Substitutions in a nanobody directed at a Priestia CAP domain-containing protein

The starting design was a nanobody (VHH) modelled with its CDR3 along a strand of the target, and its CDR2 and framework against a neighbouring helix. The target was a CAP domain-containing protein from Priestia, possibly a single domain of it. All structures and binding outcomes described here came from prediction, and none was measured.

Target sequence: MKSRSSKSKRIANSVTEYQSKKSRISKVSNSADFSFPHQSFQEQVVALVNVERKRPDIAPLMINLNLSKVANLKAADMRDNNYFSHYSPQYGTPFEMLKNFGGSYQYAAENIAAGYITPQAAFEGWKNSPSHYASMLNANYKYTGIGYVLGLESNRYKAYWVQLFKG

Starting nanobody: QVQLQESGGGLVQPGGSLRLSCAASGRTFSTSAMSWFRQAPGKEREFVAVARPGGGGTFYADSVQGRFTVSRDDAKNTVYLQMNSLKPEDTAVYYCAIEVLLSEFSAREYWGQGTQVTVSS

Co-folded model of the target and the binder:
């Protein structure tokens, strides 16, 4: 699955198992290092998702700054530690990250993607995956945040995307 | 359906101790993370501690590390928070939360109604 890619794009259907054997919850830095050009990408993805939500008359998602910071931390974590999984060796599960940094929720989910270099392409990758698309249309979520980072030369993927949802 | 009931809150002097309990009903939660959060007046609800399932350990917010201990009793479907060396800054409504995975990438968190802890001389 991982190591053999060439110029691949990836949607995270791989739920490699959620096993909390040795995971540790660590704090997210509160410095806002994701704000500059990639806020436009976040707005573009969320606008596309909200078009999809309008058709079945589901309320639009609202961008939540804390979710965006956590999503960007996750995207950077995958880039810097060269993995692609919902489970972070450093931060644990998405839900552990949310407990530490993202505030309370009744429902939460995470979509991840890699290799896409535009917001439209990442959105289409998720839309064409039934499980990721179901997250976009789930009426229990009210808030979202998008993380995006460019890959390093040593990375397998040119970019990493995270969308967090909560309600 | 799932219901969570906290107990053990109250008024205590600085330096004192309290033990909170949260009993869950409706199903067993031996495979779920069990957590405590708190909300002081005018503040956002913040994480306090988590007891992971299956011997996966515990984790604490910096502000309570070394003073609070979270534990769980899976046979009683209950999570506890032992609070020692309490400070006025610990005054808050304390909520228990239990995480249920709905899929590999989605979860629901159940919440209790909270119990008041007041640390005042």
């Amino acid at each position: 699955m991982k190591s053999r890619s060439s110029k691949s794009k990836r949607i995270a259907n791989s739920v490699t198992e959620y096993q909390s054997k040795k995971s540790r919850i660590s704090k997210v830095s509160n410095s806002a290092d994701f704000s500059f050009p990639h806020q436009s990408f976040q707005e573009q993805v969320v606008a596309l998702v909200n078009v999809e939500r309008k058709r079945p008359d589901i309320a639009p998602l609202m961008i939540n700054l804390n979710l965006s910071k956590v999503a960007n931390l996750k995207a950077a974590d995958m880039r810097d530690n060269n993995y692609f999984s919902h489970y972070s060796p450093q931060y644990g599960t998405p839900f552990e990250m949310l407990k530490n940094f993202g505030g309370s929720y009744q429902y939460a989910a995470e979509n991840i993607a890699a290799g896409y270099i535009t917001p439209q392409a990442a959105f289409e990758g998720w839309k064409n995956s039934p499980s990721h698309y179901a997250s976009m249309l789930n009426a229990n979520y009210k808030y979202t945040g998008i993380g995006y980072v460019l890959g390093l030369e040593s990375n397998r993927y040119k970019a990493y995307w995270v969308q967090l949802f909560k309600g | 359906q799932v219901q969570l009931q906290e107990s053990g809150g109250g008024l205590v002097q600085p330096g004192g101790s309290l033990r909170l309990s949260c009993a869950a009903s409706g199903r067993t939660f031996s495979t779920s993370a069990m957590s405590w959060f708190r909300q002081a007046p005018g503040k956002e609800r913040e994480f306090v501690a988590v007891a992971r399932p299956g011997g996966g350990g515990t984790f604490y917010a910096d502000s309570v590390q070394g003073r609070f201990t979270v534990s769980r009793d899976d046979a009683k479907n209950t999570v506890y928070l032992q609070m020692n060396s309490l400070k006025p800054e610990d005054t808050a409504v304390y909520y228990c939360a239990i995480e249920v995975l709905l899929s590999e990438f989605s979860a629901r968190e159940y919440w209790g109604q909270g119990t008041q802890v007041t640390v005042s001389s």

Residues are numbered sequentially along each chain, not by an antibody scheme. In CDR3, binder F105, A107 and E109 formed backbone hydrogen bonds with target E110, A108 and Q106, respectively. On the helix, target F95 lay against binder E99, L101 and A107. Target K99 was flanked by binder F37 and F47 and formed salt bridges with binder E99 and E109, while target E96 paired with binder R52. Each step was made from, and compared with, the best design so far, termed the reference.

Step 1. L102Q + A107Y was predicted to diminish binding greatly. Binder L102 had no stable partner, whereas A107 rested on target F95 and bonded to the backbone of target A108. The variant could not be placed reliably. A tyrosine may have been too bulky where the backbones met, although the two substitutions were not separated. Neither was kept.

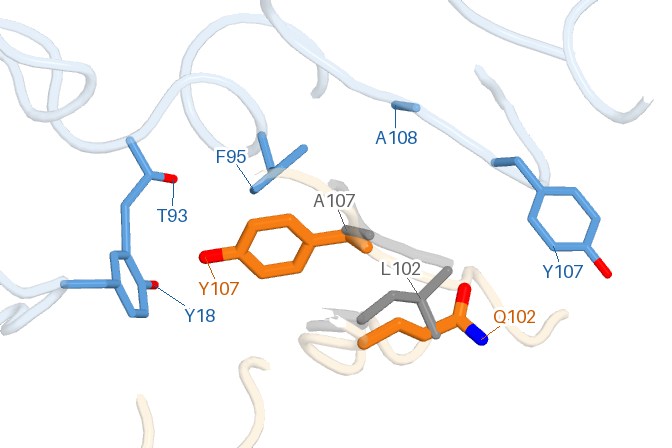
A107Y + L102Q laid onto the earlier pose near target F95, Y107 and A108, with old side chains gray, new ones orange and target residues blue. Dashes in these pictures mark polar contacts in a single prediction; only those that persist from model to model count as bonds in the text.

Step 2. F105L + S106Y sharply diminished predicted binding and was discarded. Binder F105 had packed against target H86 and S131, and binder S106 against target A109; afterwards, no dependable pose emerged. Loss of the aromatic ring, crowding beside the strand, or both could have been responsible.

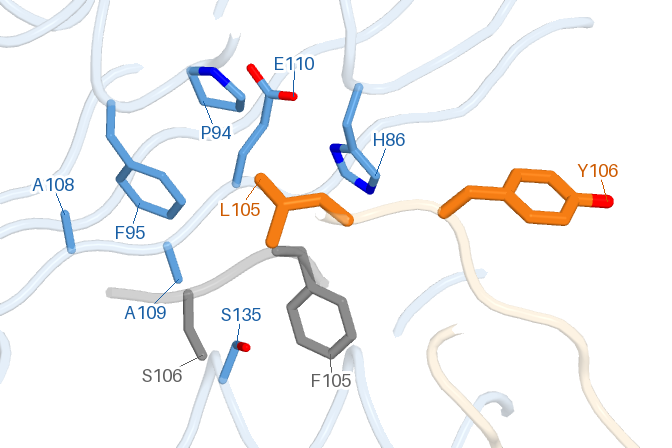
F105L + S106Y near target H86, A109 and E110.

Step 3. R108L alone was predicted to diminish binding severely, and the starting design remained the reference. The arginine had both lain against target Y107 and hydrogen-bonded to it. Leucine offered a shorter side chain with no donor, and the uncertain placement of the variant suggested that reach and a polar tip mattered here.

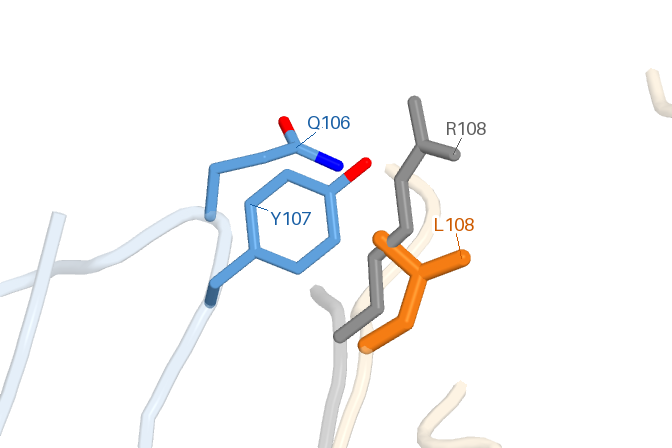
R108L beside target Q106 and Y107.

Step 4. G56K + R108K was predicted to boost binding and became the reference. Binder K108, long and positively charged like arginine, preserved the packing and hydrogen bond with target Y107. Position 56 in CDR2 made no persistent contact before or after. The contacts therefore did not explain the gain, which could not be assigned to either substitution.

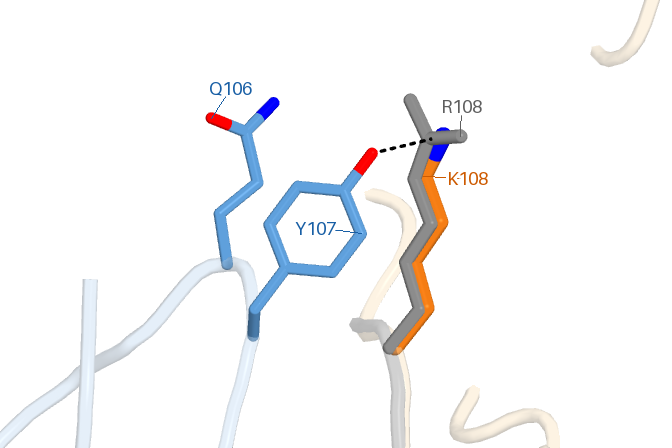
R108K beside target Q106 and Y107.

Step 5. With F105L + S106T, predicted binding diminished greatly, and the pair was dropped. The original residues had engaged target H86, S131, E110 and A109, but the variant had no convincing bound arrangement. Because threonine was a milder change than the tyrosine of step 2, suspicion fell on the shared F105L, though it was never tested alone.

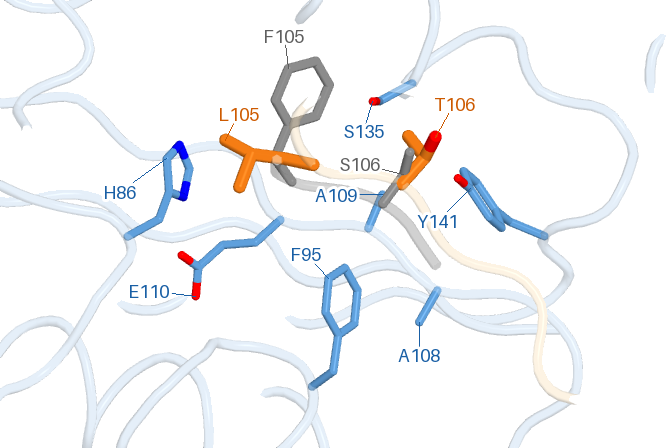
F105L + S106T near target H86, A109, E110 and S135.

Step 6. S35W, in CDR1, was predicted to diminish binding markedly and was not retained. The serine had only grazed target K99, and with tryptophan the complex could not be modelled with confidence. There was probably too little room for an indole ring so near the helix.

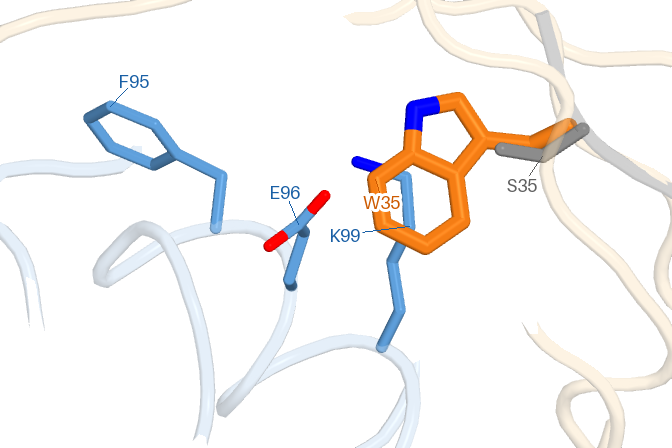
S35W laid onto the earlier pose, with target F95, E96 and K99.

Step 7. L102M diminished predicted binding, so leucine stayed. This CDR3 position had lacked a consistent contact, whereas methionine brushed target Y107 and the nanobody shifted. The marginal new contact apparently did not compensate for the altered seating.

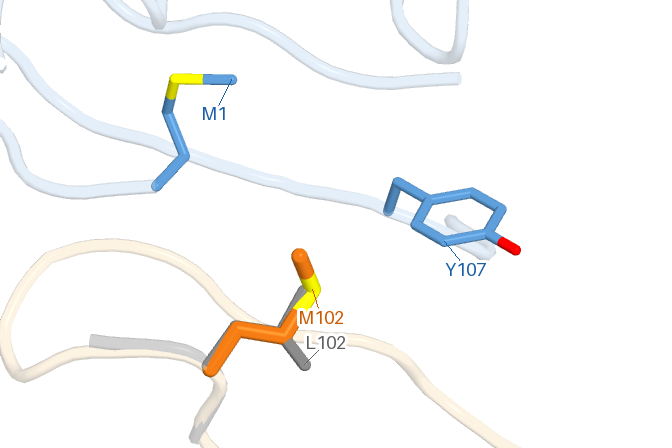
L102M with target M1 and Y107.

Step 8. L101F, also in CDR3, was predicted to diminish binding substantially and was set aside. Both side chains packed against target F95, so the contacts alone did not account for the loss. The rigid ring may have fitted that surface less well than the smaller, branched leucine.

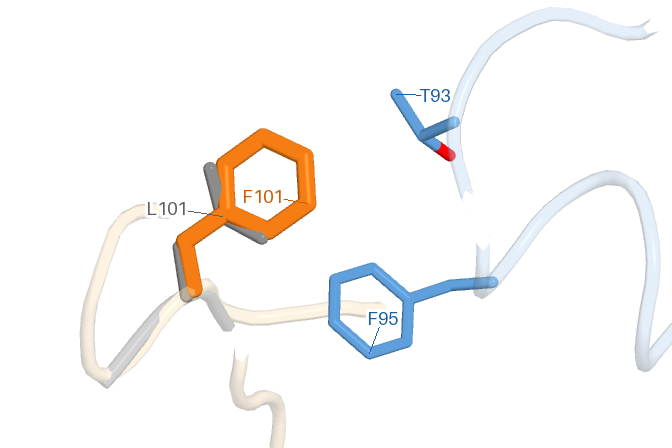
L101F beside target T93 and F95.

Step 9. F59I boosted predicted binding and was carried forward. The CDR2 phenylalanine had leaned on target N100, while isoleucine lay against target E96, one helical turn away. The compact, branched side chain may have fitted better beside this glutamate, which was already the partner of binder R52.

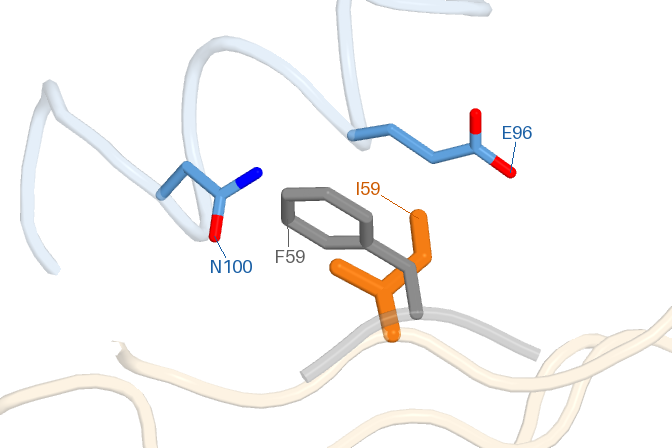
F59I with target E96 and N100.

Step 10. A33N was predicted to boost binding, and it joined the reference. Alanine at this CDR1 position had made no lasting contact, but asparagine formed a hydrogen bond to target E96. Its amide was a suitable donor for the carboxylate, a plausible source of the gain.

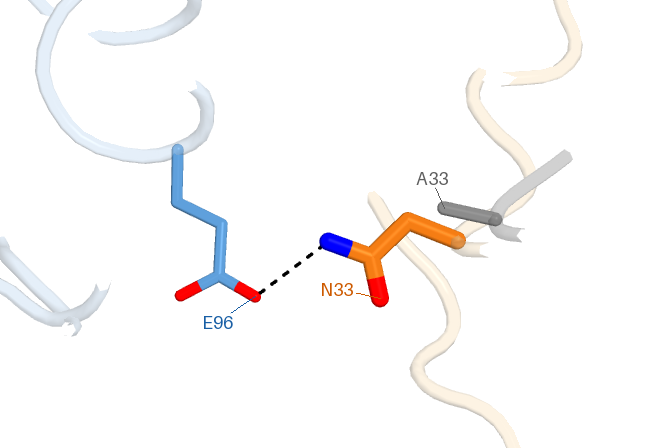
A33N beside target E96.

Step 11. K56F + L102F strongly diminished predicted binding and was rejected. Binder position 56 still had no regular partner, while F102 packed against target Y107 and the pose moved. The resemblance to step 7 suggested that drawing residue 102 onto this tyrosine disturbed the interface, although removal of K56 could also have contributed.

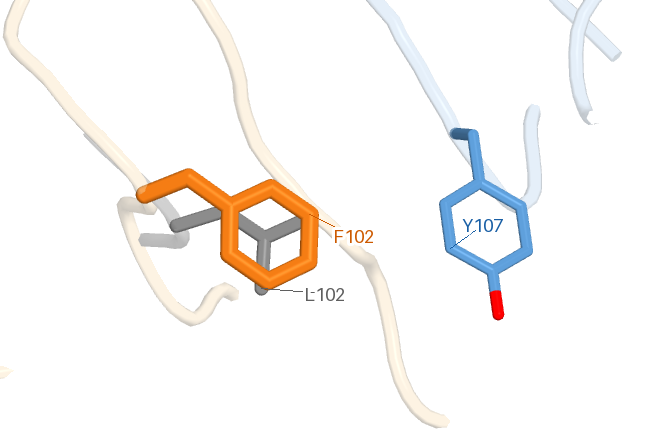
L102F beside target Y107.

Step 12. F105W left predicted binding essentially unchanged, and the reference kept phenylalanine. Tryptophan reproduced the packing against target H86 and S131 and the backbone bond to target E110. Taken with steps 2 and 5, this was consistent with a preference for an aromatic side chain, with no benefit from a larger ring.

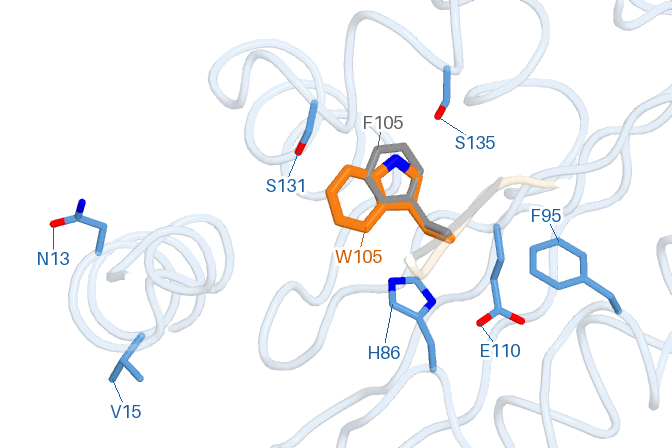
F105W among target V15, H86, E110 and S131.

Step 13. I59V was predicted to diminish binding and was not adopted. Valine, one carbon smaller, lost the contact that isoleucine had made with target E96. Branching alone thus seemed insufficient, and the side chain probably also needed the length to reach the helix.

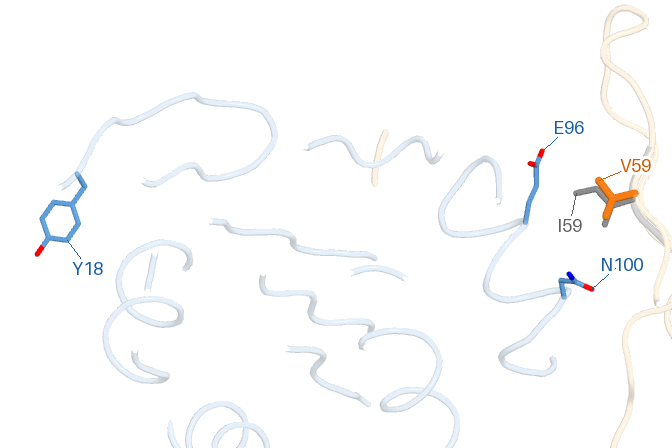
I59V near target E96 and N100.

Step 14. N33K diminished predicted binding, leaving asparagine in place. Lysine replaced the hydrogen bond to target E96 with packing and a salt bridge, and added a hydrogen bond to target T93. However, binder S35 no longer rested against target K99. That loss, or the cost of confining a flexible cation near binder R52, may have outweighed the additions.

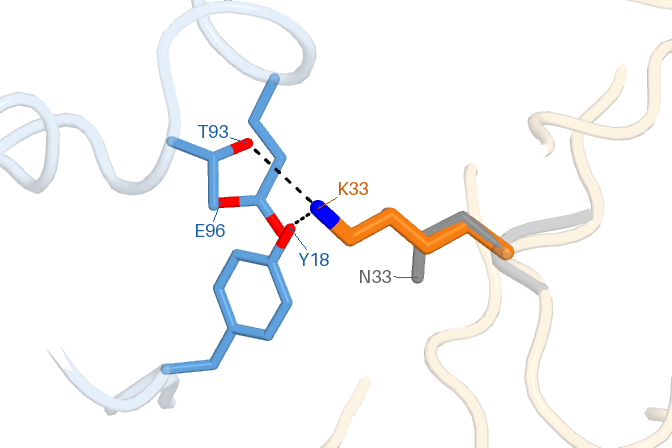
N33K near target T93 and E96, with the old binder laid onto the new pose.

Step 15. E99A was predicted to diminish binding greatly, and the reference stood. The CDR3 glutamate had packed against target F95 and formed a salt bridge with target K99. Alanine lacked both its charge and its reach, which probably explained why no trustworthy pose was found.

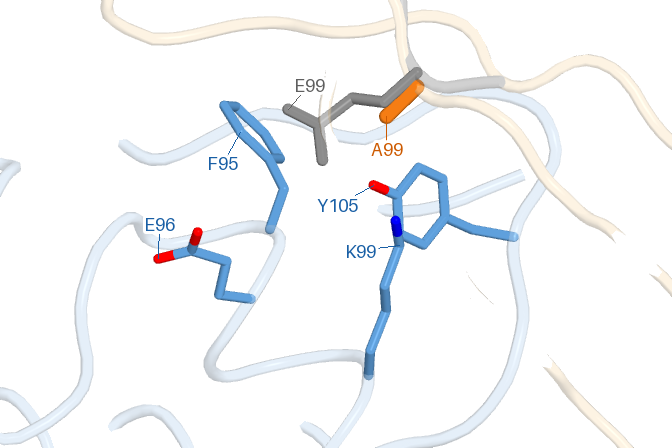
E99A with target F95, E96, K99 and Y105.

The best design overall was that of step 10, carrying A33N + G56K + F59I + R108K. Together, these substitutions were predicted to boost binding greatly over the start, and the interface was modelled with confidence.

Final nanobody: QVQLQESGGGLVQPGGSLRLSCAASGRTFSTSNMSWFRQAPGKEREFVAVARPGGKGTIYADSVQGRFTVSRDDAKNTVYLQMNSLKPEDTAVYYCAIEVLLSEFSAKEYWGQGTQVTVSS

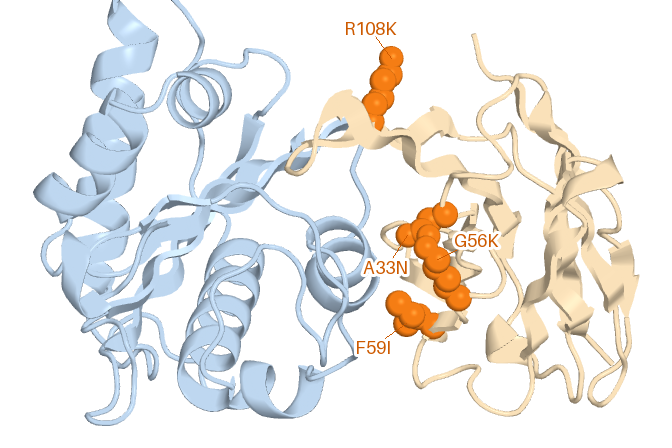
The whole final complex, with the target pale blue, the binder pale orange and side chains that differ from the start as orange spheres.

Along the target strand, the predictions favored a CDR3 that kept its backbone pairing through binder positions 105, 107 and 109. Position 105 accepted phenylalanine or tryptophan against target H86 and S131, and position 108 suited a long, positively charged donor against target Y107. Small residues at binder 106 and 107 appeared the safer choice, although that evidence came only from paired substitutions.

At the helix, the predictions favored an acidic binder residue at 99 facing target K99, leucine at 101 against target F95, and a small side chain at 35. Target E96 was best served by a neutral amide at binder 33 and isoleucine at 59. Binder F37, F47, R52, E109 and W111 also formed part of the interface but were never varied. The predictions argued against extra bulk at binder 35 or 101, loss of the charged side chains at 99 or 108, lysine at 33, valine at 59, and replacements at 102 that shifted the pose, even when they added a contact.